The target is the phage replisome organizer N-terminal domain-containing protein from Lactococcus.

Target sequence: MVEISWIKLSVNIFDDEKMKLIDEMPENDAIFRIWVYLLSLAGKTNDSGLVYLSNHIPYTDEMISALCNRPVSTVRLALKTFRDFGLIEIYDNNMIGISNWEKHQNIDGMV

Starting nanobody, numbered sequentially like the target: QVQLQESGGGLVQAGGSLRLSCAASGNINGGNAFGWYRQAPGKEREFVAAISKSGSHAYADSVKGRFTISRDNAKNTVYLQMNSLKPEDTAVYYCASFQFPYWGQGTQVTVSS

Predicted structure:
Amino acid sequence: MVEISWIKLSVNIFDDEKMKLIDEMPENDAIFRIWVYLLSLAGKTNDSGLVYLSNHIPYTDEMISALCNRPVSTVRLALKTFRDFGLIEIYDNNMIGISNWEKHQNIDGMV
Amino acid sequence: QVQLQESGGGLVQAGGSLRLSCAASGNINGGNAFGWYRQAPGKEREFVAAISKSGSHAYADSVKGRFTISRDNAKNTVYLQMNSLKPEDTAVYYCASFQFPYWGQGTQVTVSS
């Protein structure tokens, strides 16, 4: 597995319709911070946008709560929002995947 | 406090259209995002669409291109225009506020084949 130290963030992220919706939600700043945290974890995993611990162990909302230093209720709101808006998928084994990861990192980034 | 009242549900044949309304009352000015969720019998409530005060929106993949969310800020009302309805759209539709833990009583939509 090749380690990467950087992920690509679109310069238009704050014009994105879904990000604008988040801006009008309660705890919007915390939700956005959790989003960036998930993107960082997906980058560290470097496996097509999947987010997991070693041995493919999925993160729980309690684990993300501890890692982000945010209440679990805030993490649950964030994950529900990301899933509802199609920003993440949550698979049957509770694995989190960033939707369209390859497009975001290979096409819309620094080419 | 915010109160939400859904209306516009009913029985319609497949391929038909309905327009749902969600009238919001109380202190909802500024910053409020609203959404539509639906729940079919025996299933979990699922996201349908959301809209911000400025008109930014999101749709579930299952309804993209068929449903349009809109709002009239002067009337504090959110609309869901549902076109090309399918039997799988049959559900109770709920309006929800994202800023407060409020959602309405729901309105039944039944799409017959």

All structures and binding effects here are predicted by computation, not measured.

## Trial 1: Positions 32, 54 and 56

The binder receives N32->K in CDR1, with S54->R and S56->V in CDR2. N32 and S54 only graze the target's E24, while S56 rests against its E17 and K20. With these changes, affinity will probably fall sharply. The variant has no reliable pose, so no single change can be blamed, and the starting design remains the running best.

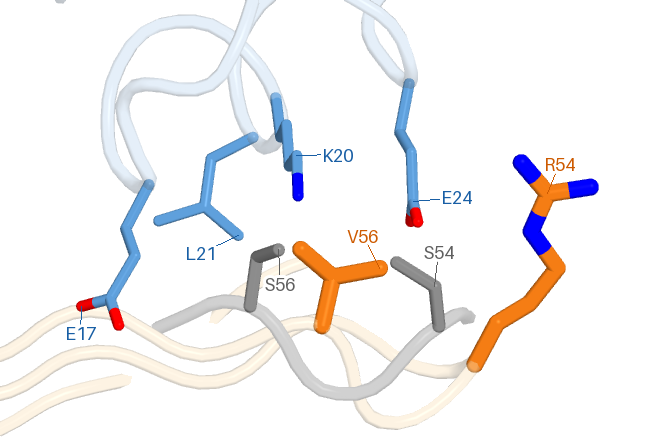
S56->V and S54->R near the target's E17, K20, L21 and E24, with old side chains gray, new ones orange and target residues blue. Throughout, dashed lines are the polar contacts of just the one model drawn; a bond that most other predictions lack is treated as absent in the text.

## Trial 2: Positions 31 and 50

Next come G31->K in CDR1 and A50->I in CDR2. The glycine brushes the target's E24, and the alanine lies against its L21 and F85. What this pair does, basically, is greatly reduce predicted binding. No convincing complex emerges. A branched side chain may fit poorly at 50, but the lysine could equally be responsible.

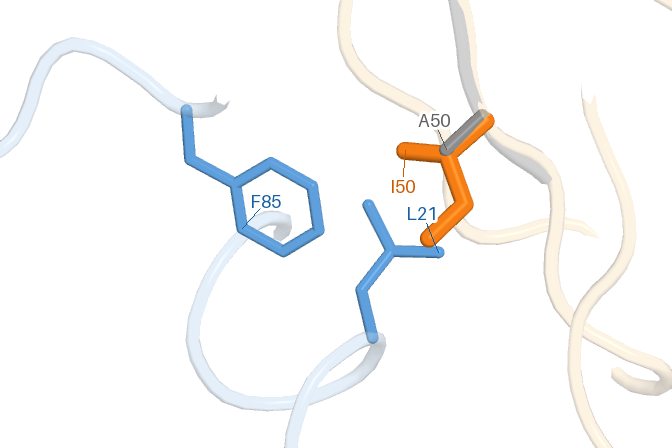
A50->I by the target's L21 and F85, with the variant overlaid on the earlier pose.

## Trial 3: Positions 31 and 99

G31->E is paired with Q99->R in CDR3. Both old residues skim the target's E24, and Q99 also skims its P26. Here's what the pair does to this binder: it raises predicted affinity, and the variant becomes the running best.

The binder's R99 settles against the target's P26, while E31 finds no lasting partner. In CDR2, S52 and the S54 backbone gain hydrogen bonds to the target's E24, although H57 loses its backbone bond to the target's E17. Arginine plausibly suits this acidic neighborhood, but neither change is tested alone.

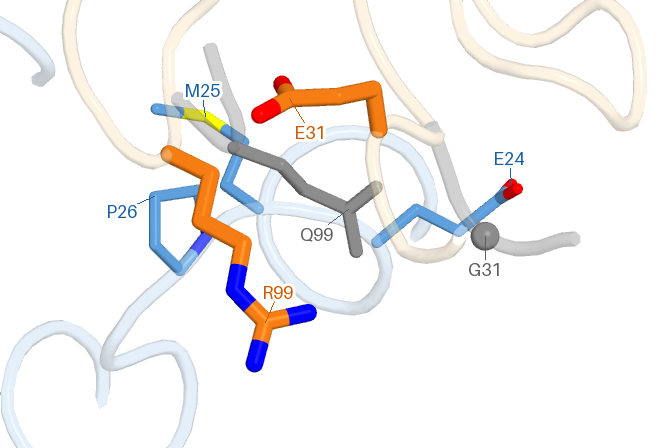
Q99->R and G31->E with the target's E24, M25 and P26.

## Trial 4: Positions 51, 55 and 59

CDR2 takes I51->F, G55->E and Y59->K. I51 lightly touches the target's L21, G55 lightly touches its E17, and Y59 has no stable contact. The thing to know about this set is that it severely weakens the modelled interaction. The pose becomes uncertain. Such faint contacts do not explain the loss, which may instead reflect a distorted loop.

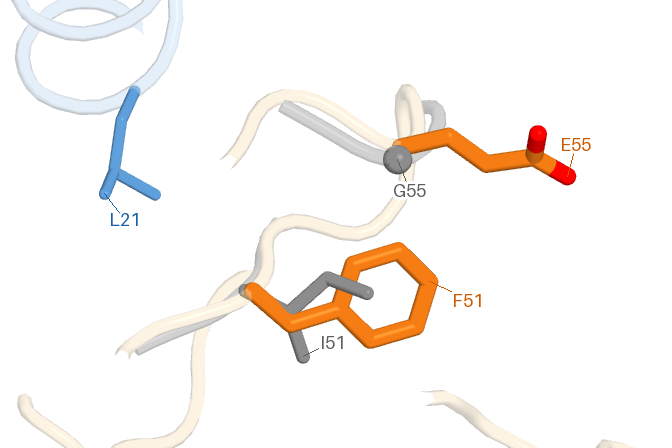
I51->F and G55->E with the target's L21.

## Trial 5: Positions 32, 98 and 99

The changes are N32->R, F98->W and R99->N. In the running best, N32 leans on the target's E24, F98 on its M25 and P26, and R99 on its P26. After these changes, affinity will probably decrease, so none is kept.

R32 and N99 retain their predecessors' partners, and W98 lies against the target's M25 and F85. The binder's A50 loses contact with that same F85. The larger ring may shift the hydrophobic packing, though removing the arginine at 99 could also matter.

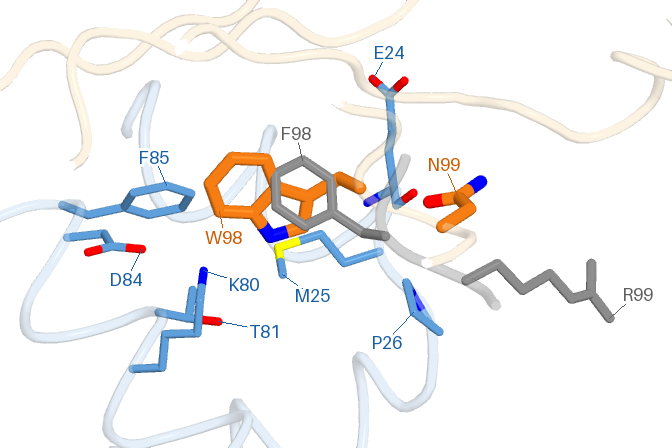
F98->W and R99->N amid target residues including E24, M25, P26 and F85.

## Trial 6: Positions 32, 50 and 57

This trial combines N32->H, A50->M and H57->I. N32 contacts the target's E24, A50 contacts its F85, and H57 grazes its E17 and L21. What the trio does, basically, is leave predicted binding about as it was, and the running best stands.

H32 reaches the target's M25 as well as E24, M50 switches to its L21, and I57 stays marginal. The binder's E44 gains a salt bridge to the target's R83, but S52 and S54 lose contacts with the target's E24. Gains and losses seem to cancel. Position 50 can evidently hold a longer, flexible side chain in this setting.

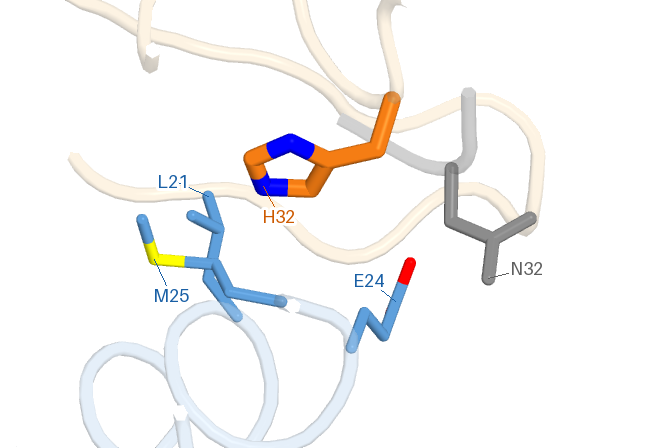
N32->H beside the target's L21, E24 and M25.

## Trial 7: Position 33

A33->Y alters a CDR1 alanine in faint contact with the target's L21, E24 and M25. Here's what the change does: it lowers predicted affinity drastically. No dependable pose is found. The alanine probably faces the target too closely to leave room for a tyrosine ring.

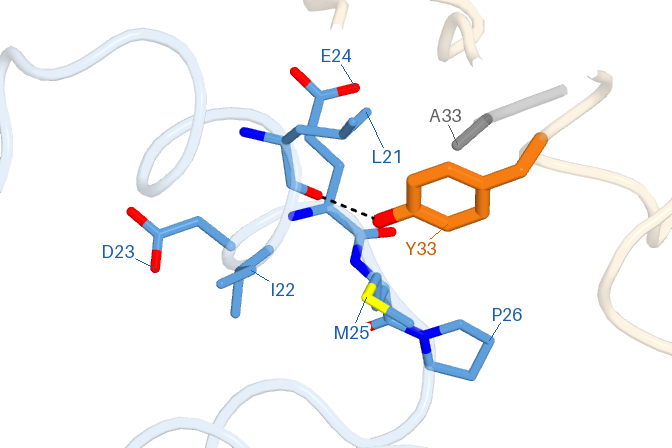
A33->Y facing the target's stretch from L21 to P26.

## Trial 8: Position 58

A58->F replaces a CDR2 alanine that sits against the target's F85. The thing to know about this change is that it greatly weakens the predicted interaction. The variant finds no settled position on the target. A ring is chemically a reasonable partner for another ring, but this binder apparently cannot accommodate it as it stands.

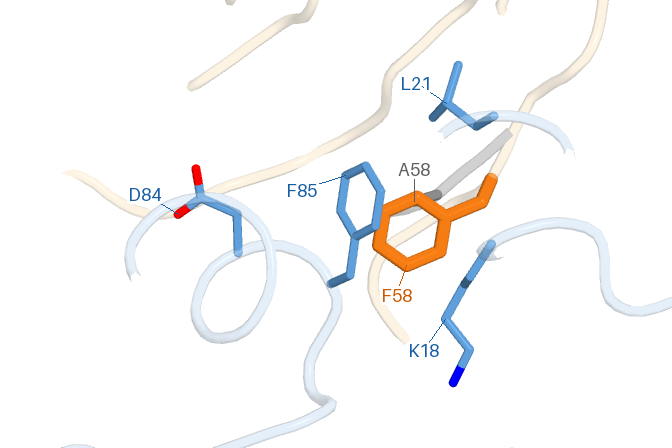
A58->F near the target's K18, L21, D84 and F85.

## Trial 9: Positions 56 and 58

Here S56->D accompanies A58->I. S56 hydrogen-bonds to the target's E17 and lies against its K20 and L21, while A58 touches its F85. With this pair, affinity will probably drop steeply.

D56 forms a salt bridge with the target's K20, and I58 spreads across its E17, K18, L21 and F85. However, the binder's S52 and S54 lose hydrogen bonds to the target's E24. Attractive new contacts may thus come at the expense of the loop's overall fit.

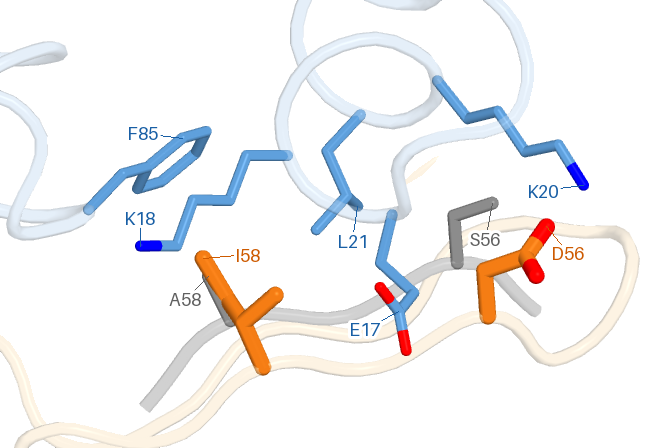
A58->I and S56->D with the target's E17, K18, K20, L21 and F85.

## Trial 10: Position 56

S56->W is made alone, at the serine that meets the target's E17, K20 and L21. What it does, basically, is cut predicted binding heavily. The complex has no trustworthy arrangement. Tryptophan removes the hydroxyl and adds considerable bulk, which probably does not fit against this target helix.

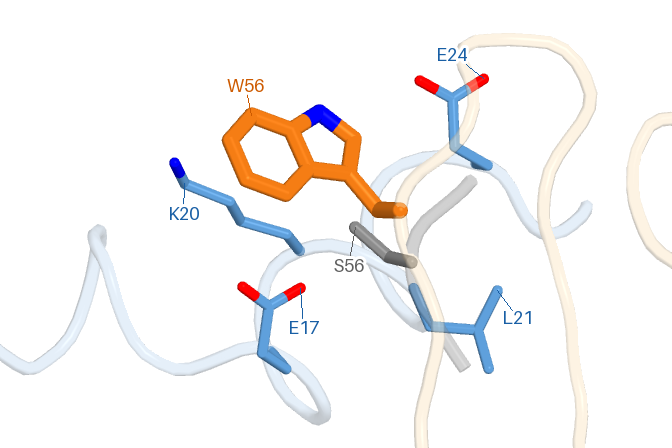
S56->W near the target's E17, K20, L21 and E24.

## Trial 11: Positions 52 and 55

CDR2 receives S52->D and G55->Y. S52 touches the target's L21 and hydrogen-bonds to its E24, while G55 just reaches its E17. Here's what the pair does: it lowers modelled affinity by a wide margin. No clear pose remains. Aspartate might repel the target's E24, or the loop might need its flexible glycine.

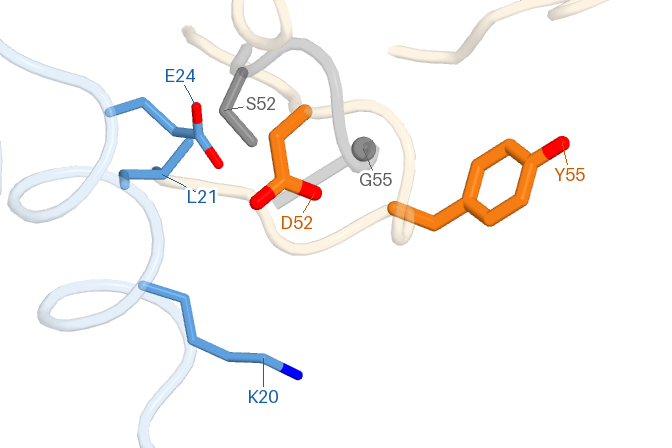
S52->D and G55->Y with the target's K20, L21 and E24.

## Trial 12: Position 59

Y59->H changes a CDR2 residue with no persistent target contact. The thing to know about it is that it leaves the predicted interaction essentially alone. Histidine finds no partner either, consistent with a position outside the interface. The binder's S52 slips off the target's L21 at little apparent cost, and the running best is unchanged.

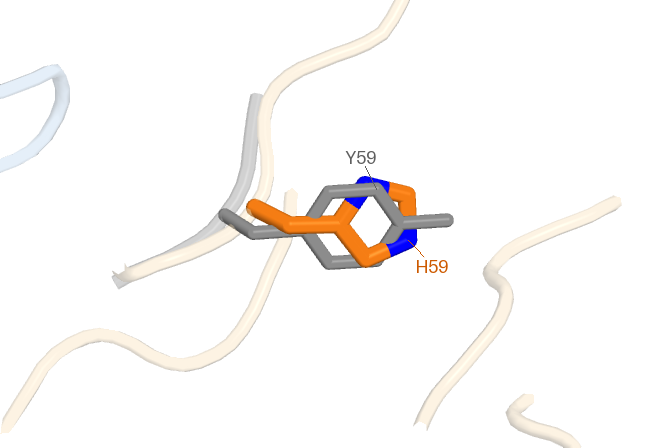
Y59->H, with no target residue near enough to draw.

## Trial 13: Position 54

S54->D replaces a serine that hydrogen-bonds to the target's E24 through both backbone and side chain. With this change, affinity will probably increase, and D54 joins E31 and R99 in the running best.

The aspartate forms a salt bridge with the target's K20. The binder's N32 and A33 gain contacts with the target's E24, while framework residue Y37 loses hydrogen bonds to the target's K80 and D84. Because the change is made alone, it earns the credit, most likely through charge pairing. That would also fit trial 1, whose variant puts a positive charge here.

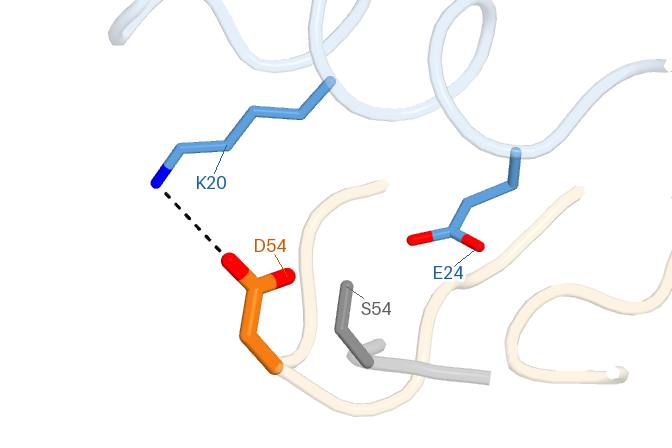
S54->D with the target's K20 and E24.

## Trial 14: Positions 52, 56 and 98

The changes are S52->P, S56->L and F98->I. In the running best, S52 brushes the target's L21, S56 rests on its E17, and F98 covers its L21, E24, M25 and F85. What this set does, basically, is reduce expected binding enormously. The pose is no longer well defined. A constrained backbone, crowding at 56 and loss of the broad ring are all possible causes.

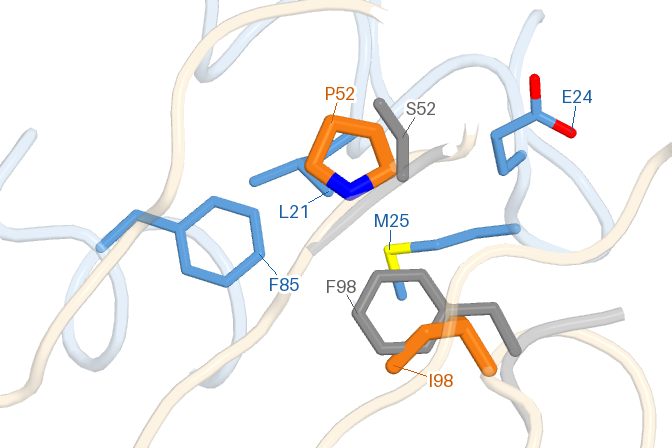
F98->I and S52->P by the target's L21, E24, M25 and F85, with the variant overlaid on the earlier pose.

## Trial 15: Position 58

A58->F is now tried in the design carrying D54, where the alanine still touches the target's F85. Here's what it does to this binder: it sharply lowers predicted affinity. Again no reliable pose appears, so the new salt bridge is apparently not enough to make the ring acceptable.

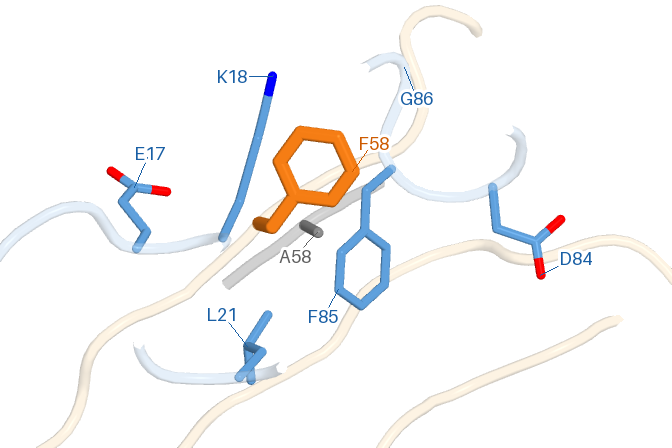
A58->F among target residues including E17, K18, L21 and F85.

## Trial 16: Positions 58, 99 and 101

A58->F is combined with R99->Q and P101->L in CDR3. A58 contacts the target's F85, and P101 has no regular partner. R99 now makes a salt bridge with the target's E24 and a hydrogen bond to its D23 backbone. The thing to know about this combination is that it strengthens the predicted interaction, and all three changes enter the running best.

F58 lies across the target's E17, K18, L21 and F85, and L101 reaches its P26 and L77. The restored Q99 only skims the target. The binder's Y37 regains its bond to the target's D84, and A33 gains a backbone bond to the target's E24, while N32 and H57 lose hydrogen bonds.

Comparison with trial 15 shows that F58 depends on one or both CDR3 changes. Perhaps they let the binder settle at an angle that makes room for the ring.

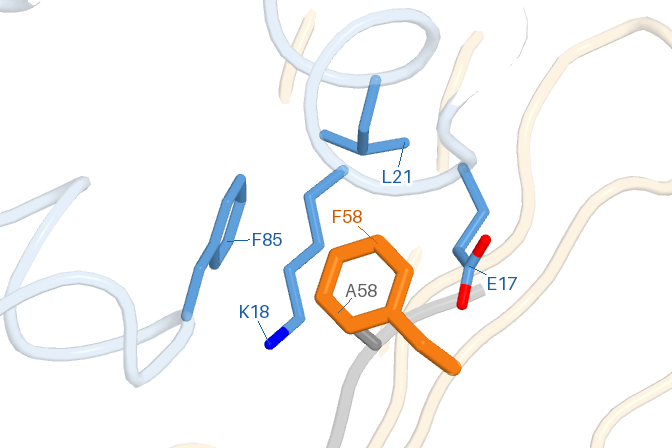
A58->F with the target's E17, K18, L21 and F85.

## Trial 17: Position 56

S56->R replaces a serine that now hydrogen-bonds to the target's K20. With this change, affinity will probably plummet. No credible pose is obtained, and the change is dropped. Arginine brings both bulk and positive charge next to that lysine, and the bulk echoes the likely problem with tryptophan.

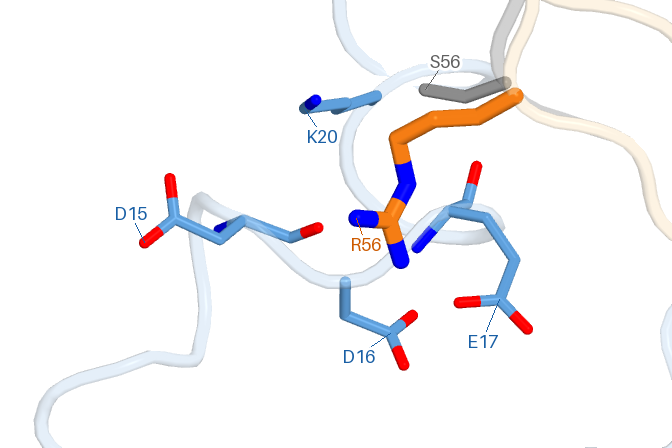
S56->R by the target's D15, D16, E17 and K20, with the variant overlaid on the earlier pose.

## What the target wants

The overall best design comes from trial 16 and carries G31->E, S54->D, A58->F and P101->L. It has a confidently modelled interface and is predicted to bind far better than the starting nanobody.

Final sequence: QVQLQESGGGLVQAGGSLRLSCAASGNINGENAFGWYRQAPGKEREFVAAISKDGSHFYADSVKGRFTISRDNAKNTVYLQMNSLKPEDTAVYYCASFQFLYWGQGTQVTVSS

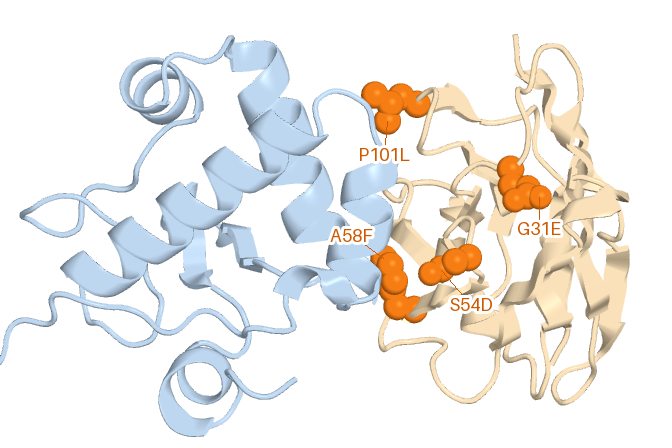
The whole final complex, with the target pale blue, the binder pale orange and side chains that differ from the start as orange spheres.

The predictions favor hydrophobic cover over the target's L21, M25 and F85, supplied by the binder's F47, A50, F58 and F98, with L101 extending it to the target's P26 and L77. Phenylalanine at 58 is favored only alongside the Q99 and L101 pairing.

Around this patch, they favor short polar side chains facing the target's K20: aspartate at 54 for a salt bridge and serine at 56 for a hydrogen bond. The target's E24 bonds to the binder's backbone at A33 and K53, and its D84 bonds to the binder's Y37. The binder's E31 is carried along without evidence of a benefit of its own.

The clearest things to avoid are bulk at binder positions 33 and 56, and phenylalanine at 58 by itself. Replacing the binder's S52, G55 or F98 also looks risky, although those positions are changed only in combinations.